Antibody design against an archaeal protein-L-isoaspartate O-methyltransferase

The target is an archaeal protein-L-isoaspartate O-methyltransferase, an enzyme that helps repair damaged proteins.

Target sequence: MRSNLDLIAHLFDAGYADARIAEAMRKVDRAQFVPASLTPNAYIDSPLPIGHGQTISAPGVVALMSKLLDVKAGMTVLEIGSGSGYQAAILAELVGKRGKIITIERIEWLSAAAKSNCERAGYKNIEFIHGDGSKGYAKNAPYSRIIVTAAAREVPKALTAQLAEGGKLVIPVGQPYRQDLLVIDKLAGGVLKTERSIPVVFVPLIEGY

The binder is an antibody Fv, with VH and VL each numbered sequentially.

Starting design: VH: EVQLVESGGGLVQPGGSLRLSCAASGFNIRNFSIHWVRQAPGKGLEWVGLIFLKKGEIIYDPKFQDRATISADNSKNTAYLQMNSLRAEDTAVYYCARNNLSALAYWGQGTLVTVSS VL: DIQMTQSPSSLSASVGDRVTITCRASRDISDYLNWYQQKPGKAPKVLIYYTDILYEGVPSRFSGSGSGTDYTLTISSLQPEDFATYYCLQNEENPLTFGQGTKVEIK

Here is the predicted structure of the unmutated complex.
């Protein structure tokens, strides 16, 4: 793909993005979230390195996770693993100005970079937290939606606890670099319902190296 | 600021009916499950059921399903428990509670129902 | 339905004692277990959720542990305000079910 529009058309035709996700992604230019040296590759449906062993997720994975998460306008959404800020910016478009994104990144320089990228793109409804994402962020709980963009060995208890009743959690779970994407609904009474979606490959969610 | 207040308890004859109210303040009852829990004198806690308006869900313990009706009026921010065909063993303090963080975190102080001739 | 069995039904203890209360589920409840404290004439108060996470404002002398079907509430050094009845509750599935309670008495 040579442009953001070409990438989005591909994702829509492949079924990873619906119309609403495609419109949000049209407003978020992926080239603004990759290193300048990788701008020629920004619109390839592949993960790209962003430094220190970290990657920006493949656009198809970002679109699919956004679709599965089923974000509505006005929601408060927790993201674990800010990365470059690309997913956070797309979520910010989906929740709109009345909604809020809280994103947690363990790696300080990456959190600062994500913040810079999102601020430069004009997003004012994203709060960046440097910290251990496996414990969530209880201060703003409960969350209507939670998304984890790093691999976990199991679903962290703190995240399911902080999920609102009627909410959804999308998380890759499994061995490092070999996970299934889980969709977890929290039903009335705090009862959880888990569905598997597709195999994925993510960088491990780190709980205190 | 979150508060739940039960009312509507009292003395009722066997075979009678009673409707209990749970008036909520500090939150919108549509967005949280509201649970009914009872406790007979000197006995343990017993879960009766819940209502979750956001999803249109009402769930009962099977022991009560044929005699209990849980409902709510969102315009009054109030949940209700209707109990029918009351027996002596239904004598209890009835609590309403709100879920938070997958626990029953907020409780009212309860309303006593006495079933006696 | 999942049945919850607490033991002991009651116990006597002194201030400063370590107290342990157990709860057994009839099936694996995957750590979806809460602990509540209730004093006479009062509504229950949540202490612990998800087996081992203290609810905000609960003193650190309370702790929870366990997995599968077997769960434990521990009070490391009993205080005068801890004389109460304690209940476990499973929320793995509806209907939610309580244990029958454990009364902790002075002495």
């Amino acid at each position: 793909m040579r442009s953001n529009l070409d990438l989005i058309a591909h994702l829509f035709d492949a079924g990873y993005a619906d119309a609403r996700i495609a419109e949000a992604m049209r407003k978020v230019d992926r080239a603004q979230f990759v290193p300048a040296s990788l701008t020629p590759n920004a619109y390839i449906d592949s993960p790209l390195p962003i430094g220190h062993g970290q990657t920006i997720s493949a656009p198809g994975v970002v679109a699919l996770m956004s679709k599965l998460l089923d974000v509505k306008a006005g929601m408060t959404v927790l993201e674990i693993g800010s990365g470059s800020g690309y997913q956070a910016a797309i979520l910010a478009e989906l929740v709109g100005k009345r909604g809020k994104i809280i994103t947690i990144e363990r790696i300080e320089w990456l959190s600062a970079a994500a913040k810079s990228n999102c601020e430069r793109a004009g997003y004012k409804n994203i709060e960046f937290i440097h910290g251990d994402g496996s414990k969530g962020y209880a201060k703003n709980a409960p969350y209507s939606r939670i998304i984890v963009t790093a691999a976990a060995r199991e679903v962290p208890k703190a995240l399911t606890a902080q999920l609102a009743e009627g909410g959804k959690l999308v998380i890759p779970v499994g061995q490092p670099y070999r996970q299934d994407l889980l969709v977890i609904d929290k039903l009335a009474g705090g009862v959880l319902k888990t569905e598997r979606s597709i195999p994925v490959v993510f960088v491990p969610l780190i709980e205190g190296y | 600021e979150v508060q739940l207040v039960e009312s509507g308890g009292g003395l009722v004859q066997p075979g009678g009916s009673l409707r209990l109210s749970c008036a909520a303040s500090g939150f919108n009852i549509r967005n949280f499950s509201i649970h009914w829990v009872r406790q007979a004198p000197g006995k343990g806690l017993e879960w009766v059921g819940l209502i979750f308006l956001k999803k249109g869900e009402i769930i009962y313990d099977p022991k009560f399903q044929d005699r209990a009706t849980i409902s709510a009026d969102n315009s009054k921010n109030t949940a209700y428990l209707q109990m029918n065909s009351l027996r002596a063993e239904d004598t209890a303090v009835y609590y309403c509670a709100r879920n938070n963080l997958s626990a029953l975190a907020y409780w009212g102080q309860g309303t006593l129902v006495t079933v006696s001739s | 339905d999942i049945q919850m069995t607490q033991s002991p039904s009651s116990l006597s203890a002194s201030v400063g004692d370590r107290v342990t209360i157990t709860c057994r589920a009839s099936r694996d409840i995957s750590d979806y277990l809460n602990w509540y404290q209730q004093k006479p004439g009062k509504a229950p108060k949540v202490l612990i959720y998800y087996t081992d996470i203290l609810y905000e404002g609960v003193p650190s002398r309370f702790s929870g542990s366990g997995s599968g079907t077997d769960y434990t509430l521990t009070i490391s050094s009993l205080q005068p305000e801890d004389f109460a009845t304690y209940y476990c509750l499973q929320n793995e599935e509806n209907p939610l079910t309580f244990g029958q309670g454990t009364k902790v008495e002075i002495k």

The site on the target spans helix residues K157 and T160 to Q162, strand residues G166, K186, A188 and G190 to L192, and loop residues A138, P142, E165 and G189. All structures and outcomes here are computed rather than measured.

Round 1. VH takes two swaps, F to I at position 52 and N to D at position 99. F52 packs against target E165, G166 and A188, while N99 rests on E165. Against the starting design, the pair is a large predicted loss for binding. No reliable pose emerges. Losing the flat ring could hurt, as could placing an acid beside E165, but the two effects cannot be separated.

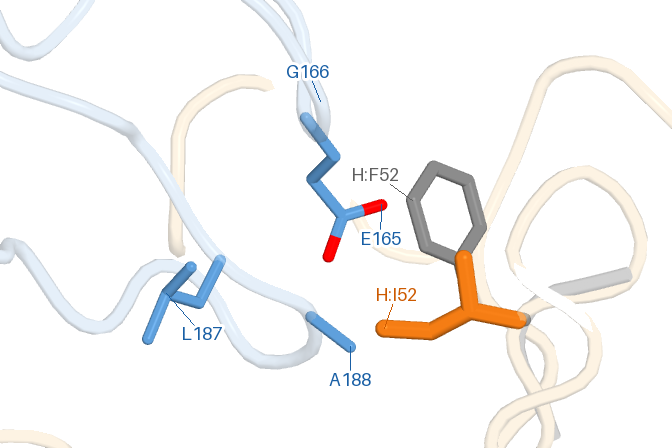
VH F to I at position 52, overlaid on the earlier pose near target E165, G166 and A188, with the old side chain gray, the new orange and target residues blue. Here and below, any dashes link polar atoms that lie close in one sampled model; the discussion ignores those that don't recur across predictions.

Round 2. The swap is S to A at VH position 102, where serine hydrogen-bonds to target K186. The variant is predicted to perform far worse than the starting design. Its placement is uncertain. Alanine is essentially serine without the hydroxyl, so that bond probably matters.

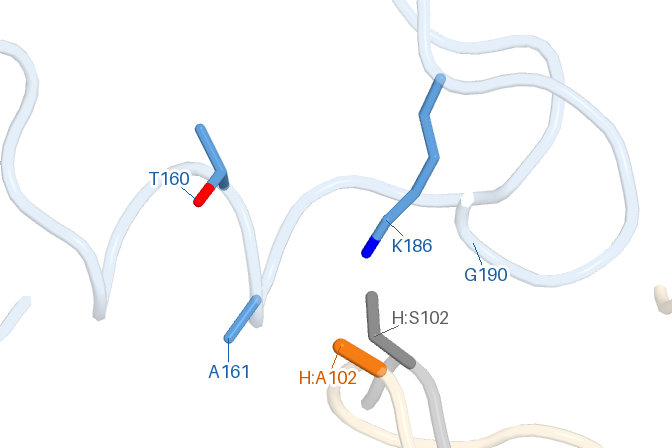
VH S to A at position 102, near target T160, A161 and K186.

Round 3. Next is A to I at VH position 103, which has no consistent contact with the target. In the model, this seems to diminish affinity sharply. No trustworthy pose appears, and the contacts do not explain why. The branched side chain may disturb the antibody's own packing.

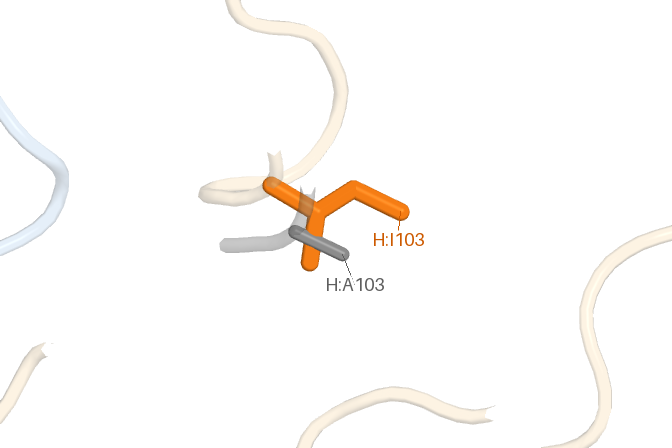
VH A to I at position 103, with no target residue close enough to draw.

Round 4. VH receives L to A at position 50 and L to I at position 101. L50 touches target A188, and L101 touches target Q162. What the pair produces is much weaker predicted binding. The complex has no dependable pose. Alanine might leave a cavity, or isoleucine's branching might strain the loop.

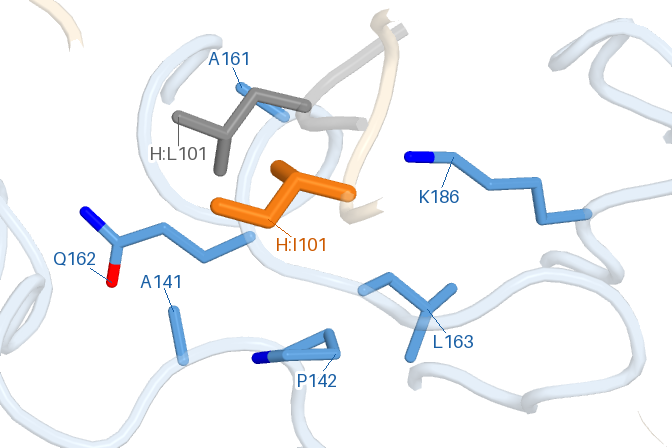
VH L to I at position 101, near target A161, Q162 and K186.

Round 5. The swap is Y to F at VL position 50. The tyrosine lies against target T160 and A161, hydrogen-bonds to T160, and bonds to target K157 through its own backbone. With this swap, the complex is expected to be far less stable. The model cannot place the antibody confidently. Only the hydroxyl is removed, suggesting that a bare ring is insufficient on this partly polar helix.

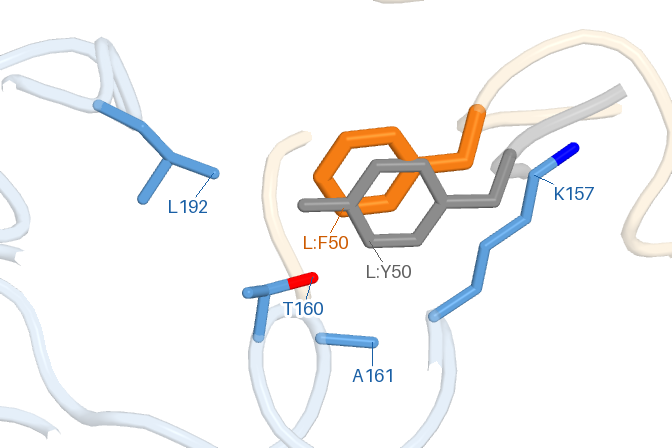
VL Y to F at position 50, near target K157, T160 and A161.

Round 6. VH takes L to Y at position 101, where leucine packs against target Q162. This is a predicted gain for binding. Y101 keeps that contact and also reaches target A161, so its broader ring probably covers more of the helix. The variant replaces the start as the best design so far.

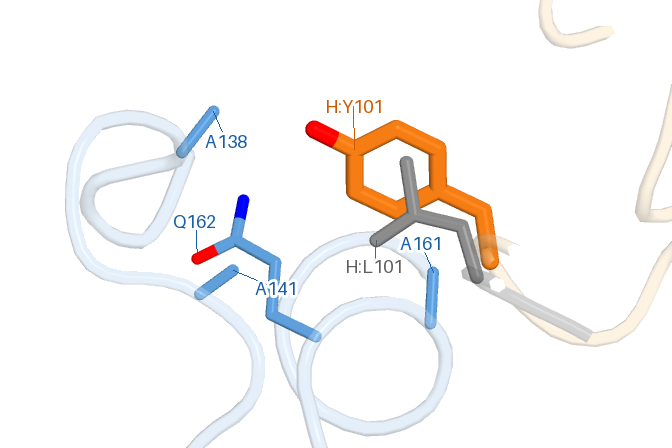
VH L to Y at position 101, near target A138, A161 and Q162.

Round 7. The VH swaps are S to P at position 33 and N to F at position 99. S33 hydrogen-bonds to target E165 through both backbone and side chain, and N99 also bonds to and packs against E165. The variant is predicted to perform far worse than the best design so far. Its pose is unresolved. Proline has neither a backbone NH nor a hydroxyl to offer, and phenylalanine may crowd the pocket; either could be responsible.

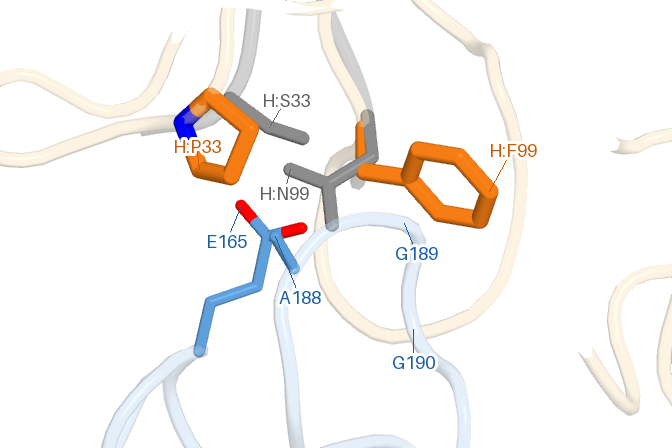
VH S to P at position 33 and N to F at position 99, overlaid on the earlier pose near target E165, A188 and G189.

Round 8. S to A at VH position 102 comes with E to Y at VL position 92. The serine bonds to target K186, while the glutamate only grazes target V191. Together they seem to diminish predicted affinity greatly. No reliable pose results. Given round 2, the alanine could account for this, leaving the tyrosine's effect unknown.

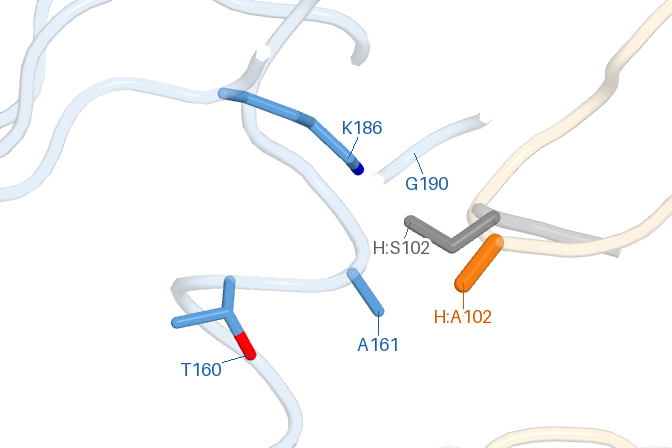
VH S to A at position 102, with target T160, A161, K186 and G190.

Round 9. S to A at VH position 102, the partner of target K186, is now tried alone with VH Y101 in place. It produces much weaker predicted binding. Placement is again uncertain, so the neighbouring tyrosine apparently cannot compensate for the missing hydroxyl.

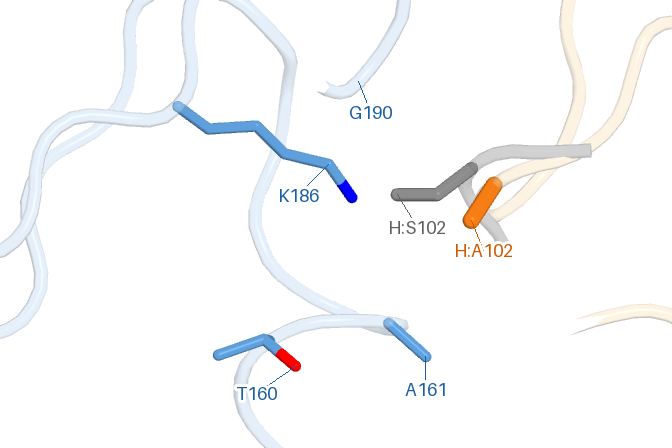
VH S to A at position 102, beside target K186 and G190.

Round 10. S to G at VH position 102 is paired with Y to F at VL position 50. The serine bonds to target K186; the tyrosine lies on target K157, T160 and A161, with a backbone bond to K157. If the binder acquires both, the complex is expected to be far less stable. No convincing pose appears. Both swaps remove hydroxyls, consistent with earlier rounds, though glycine's own effect is not isolated.

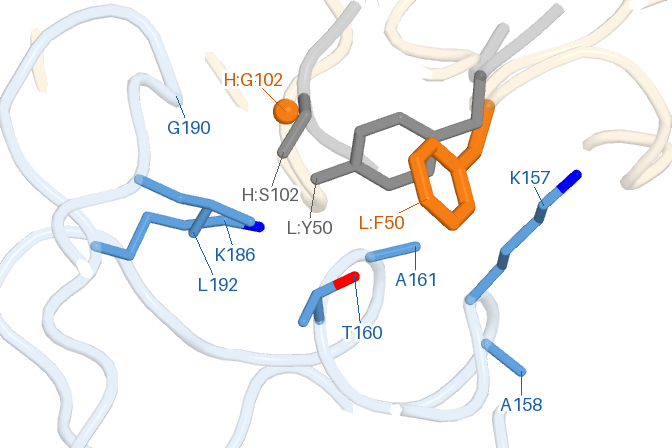
VL Y to F at position 50 and VH S to G at position 102, near target K157, T160, A161 and K186.

Round 11. The swap is F to E at VH position 52, whose ring covers target E165, G166 and A188. This is a large predicted loss for binding. The model finds no dependable arrangement. Glutamate gives up the flat surface and would bring negative charge near E165. Loss of the ring would also fit the isoleucine variant in round 1.

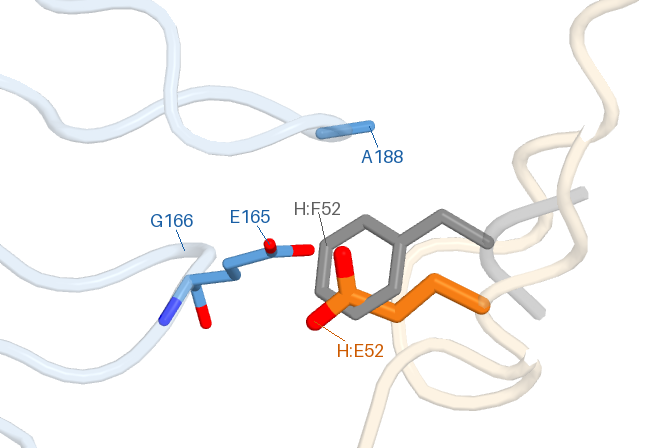
VH F to E at position 52, near target E165, G166 and A188.

Round 12. VL takes E to A at position 92 and N to L at position 94. E92 brushes target V191, and N94 hydrogen-bonds to the backbone of target A188. The variant is predicted to perform better than the best design so far. A92 still only skims V191, while L94 trades the hydrogen bond for packing against that valine. This nonpolar contact plausibly helps, though removing the glutamate may too. Both swaps carry forward.

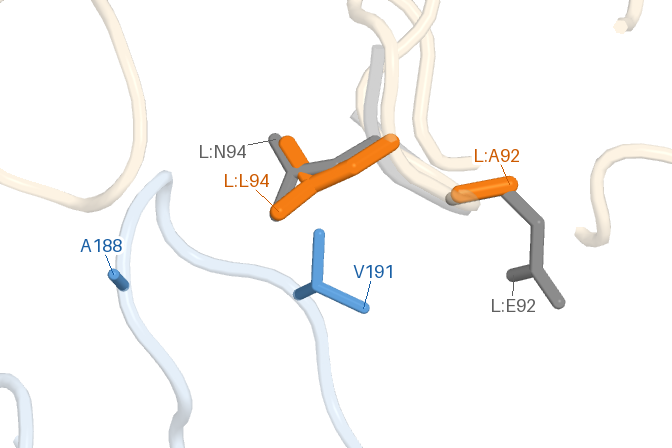
VL N to L at position 94 and E to A at position 92, near target A188 and V191.

Round 13. L to I at VH position 50 accompanies A to R at VL position 92. The leucine touches target A188, and the alanine grazes target V191. The pair seems to diminish predicted affinity. I50 still packs against A188, and R92 makes only glancing contact with V191 and target L192. These contacts do not explain the decline, and neither swap is kept.

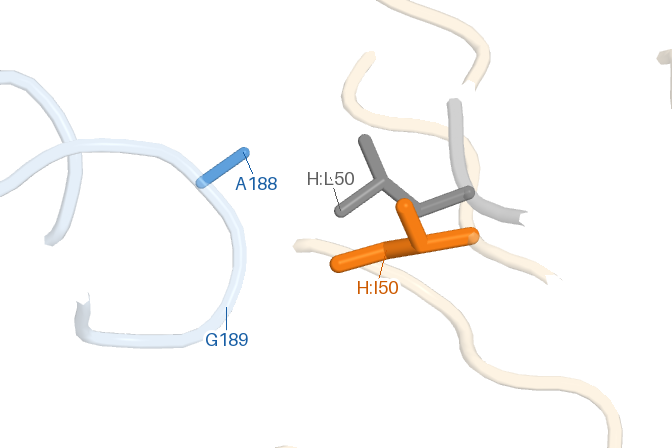
VH L to I at position 50, near target A188 and G189.

Round 14. The swaps are N to L at VH position 99 and Y to H at VL position 32. N99 bonds to and packs against target E165, while Y32 rests on target L192. What they produce is tighter predicted binding. L99 loses the hydrogen bond but packs against both E165 and target G189, and H32 stays on L192. Two hydrogen bonds appear elsewhere, from the VH Y101 backbone to target K186 and from VL N91 to the G189 backbone. The interface may seat more closely, though neither swap can be credited alone. Both are kept.

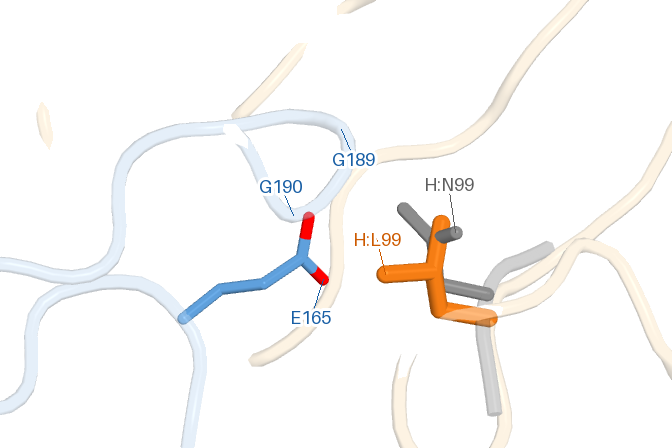
VH N to L at position 99, near target E165, G189 and G190.

The round 14 design is the best overall, with a confidently modelled interface and far better predicted binding than the start. It carries VH L99 and Y101, and VL H32, A92 and L94.

Final design: VH: EVQLVESGGGLVQPGGSLRLSCAASGFNIRNFSIHWVRQAPGKGLEWVGLIFLKKGEIIYDPKFQDRATISADNSKNTAYLQMNSLRAEDTAVYYCARLNYSALAYWGQGTLVTVSS VL: DIQMTQSPSSLSASVGDRVTITCRASRDISDHLNWYQQKPGKAPKVLIYYTDILYEGVPSRFSGSGSGTDYTLTISSLQPEDFATYYCLQNAELPLTFGQGTKVEIK

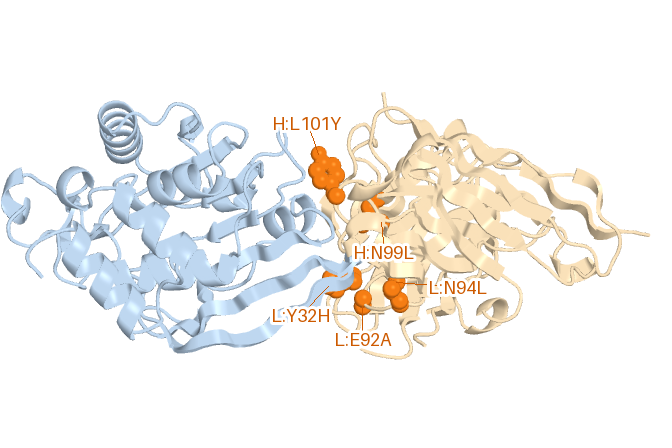
The final complex, with the target pale blue, the binder pale orange and side chains that differ from the start as orange spheres.

The predictions favor small polar partners for two of the target's charges: VH S102 for K186 and VH S33 for E165, although the latter is never tested alone. They favor aromatic rings at VH 52, over target E165, G166 and A188, and at VH 101, over target A161 and Q162, plus a tyrosine with its hydroxyl at VL 50 beside target T160. VL D31 and D52 form salt bridges with target K157 but remain untested.

With evidence only from paired swaps, the predictions also favor leucines at VH 50, VH 99 and VL 94, against target A188, G189 and V191 respectively, along with VL A92 and with VL H32 on target L192. They argue against removing the hydroxyl at VH 102 or VL 50, putting an acid at VH 52, or enlarging VH A103 to isoleucine.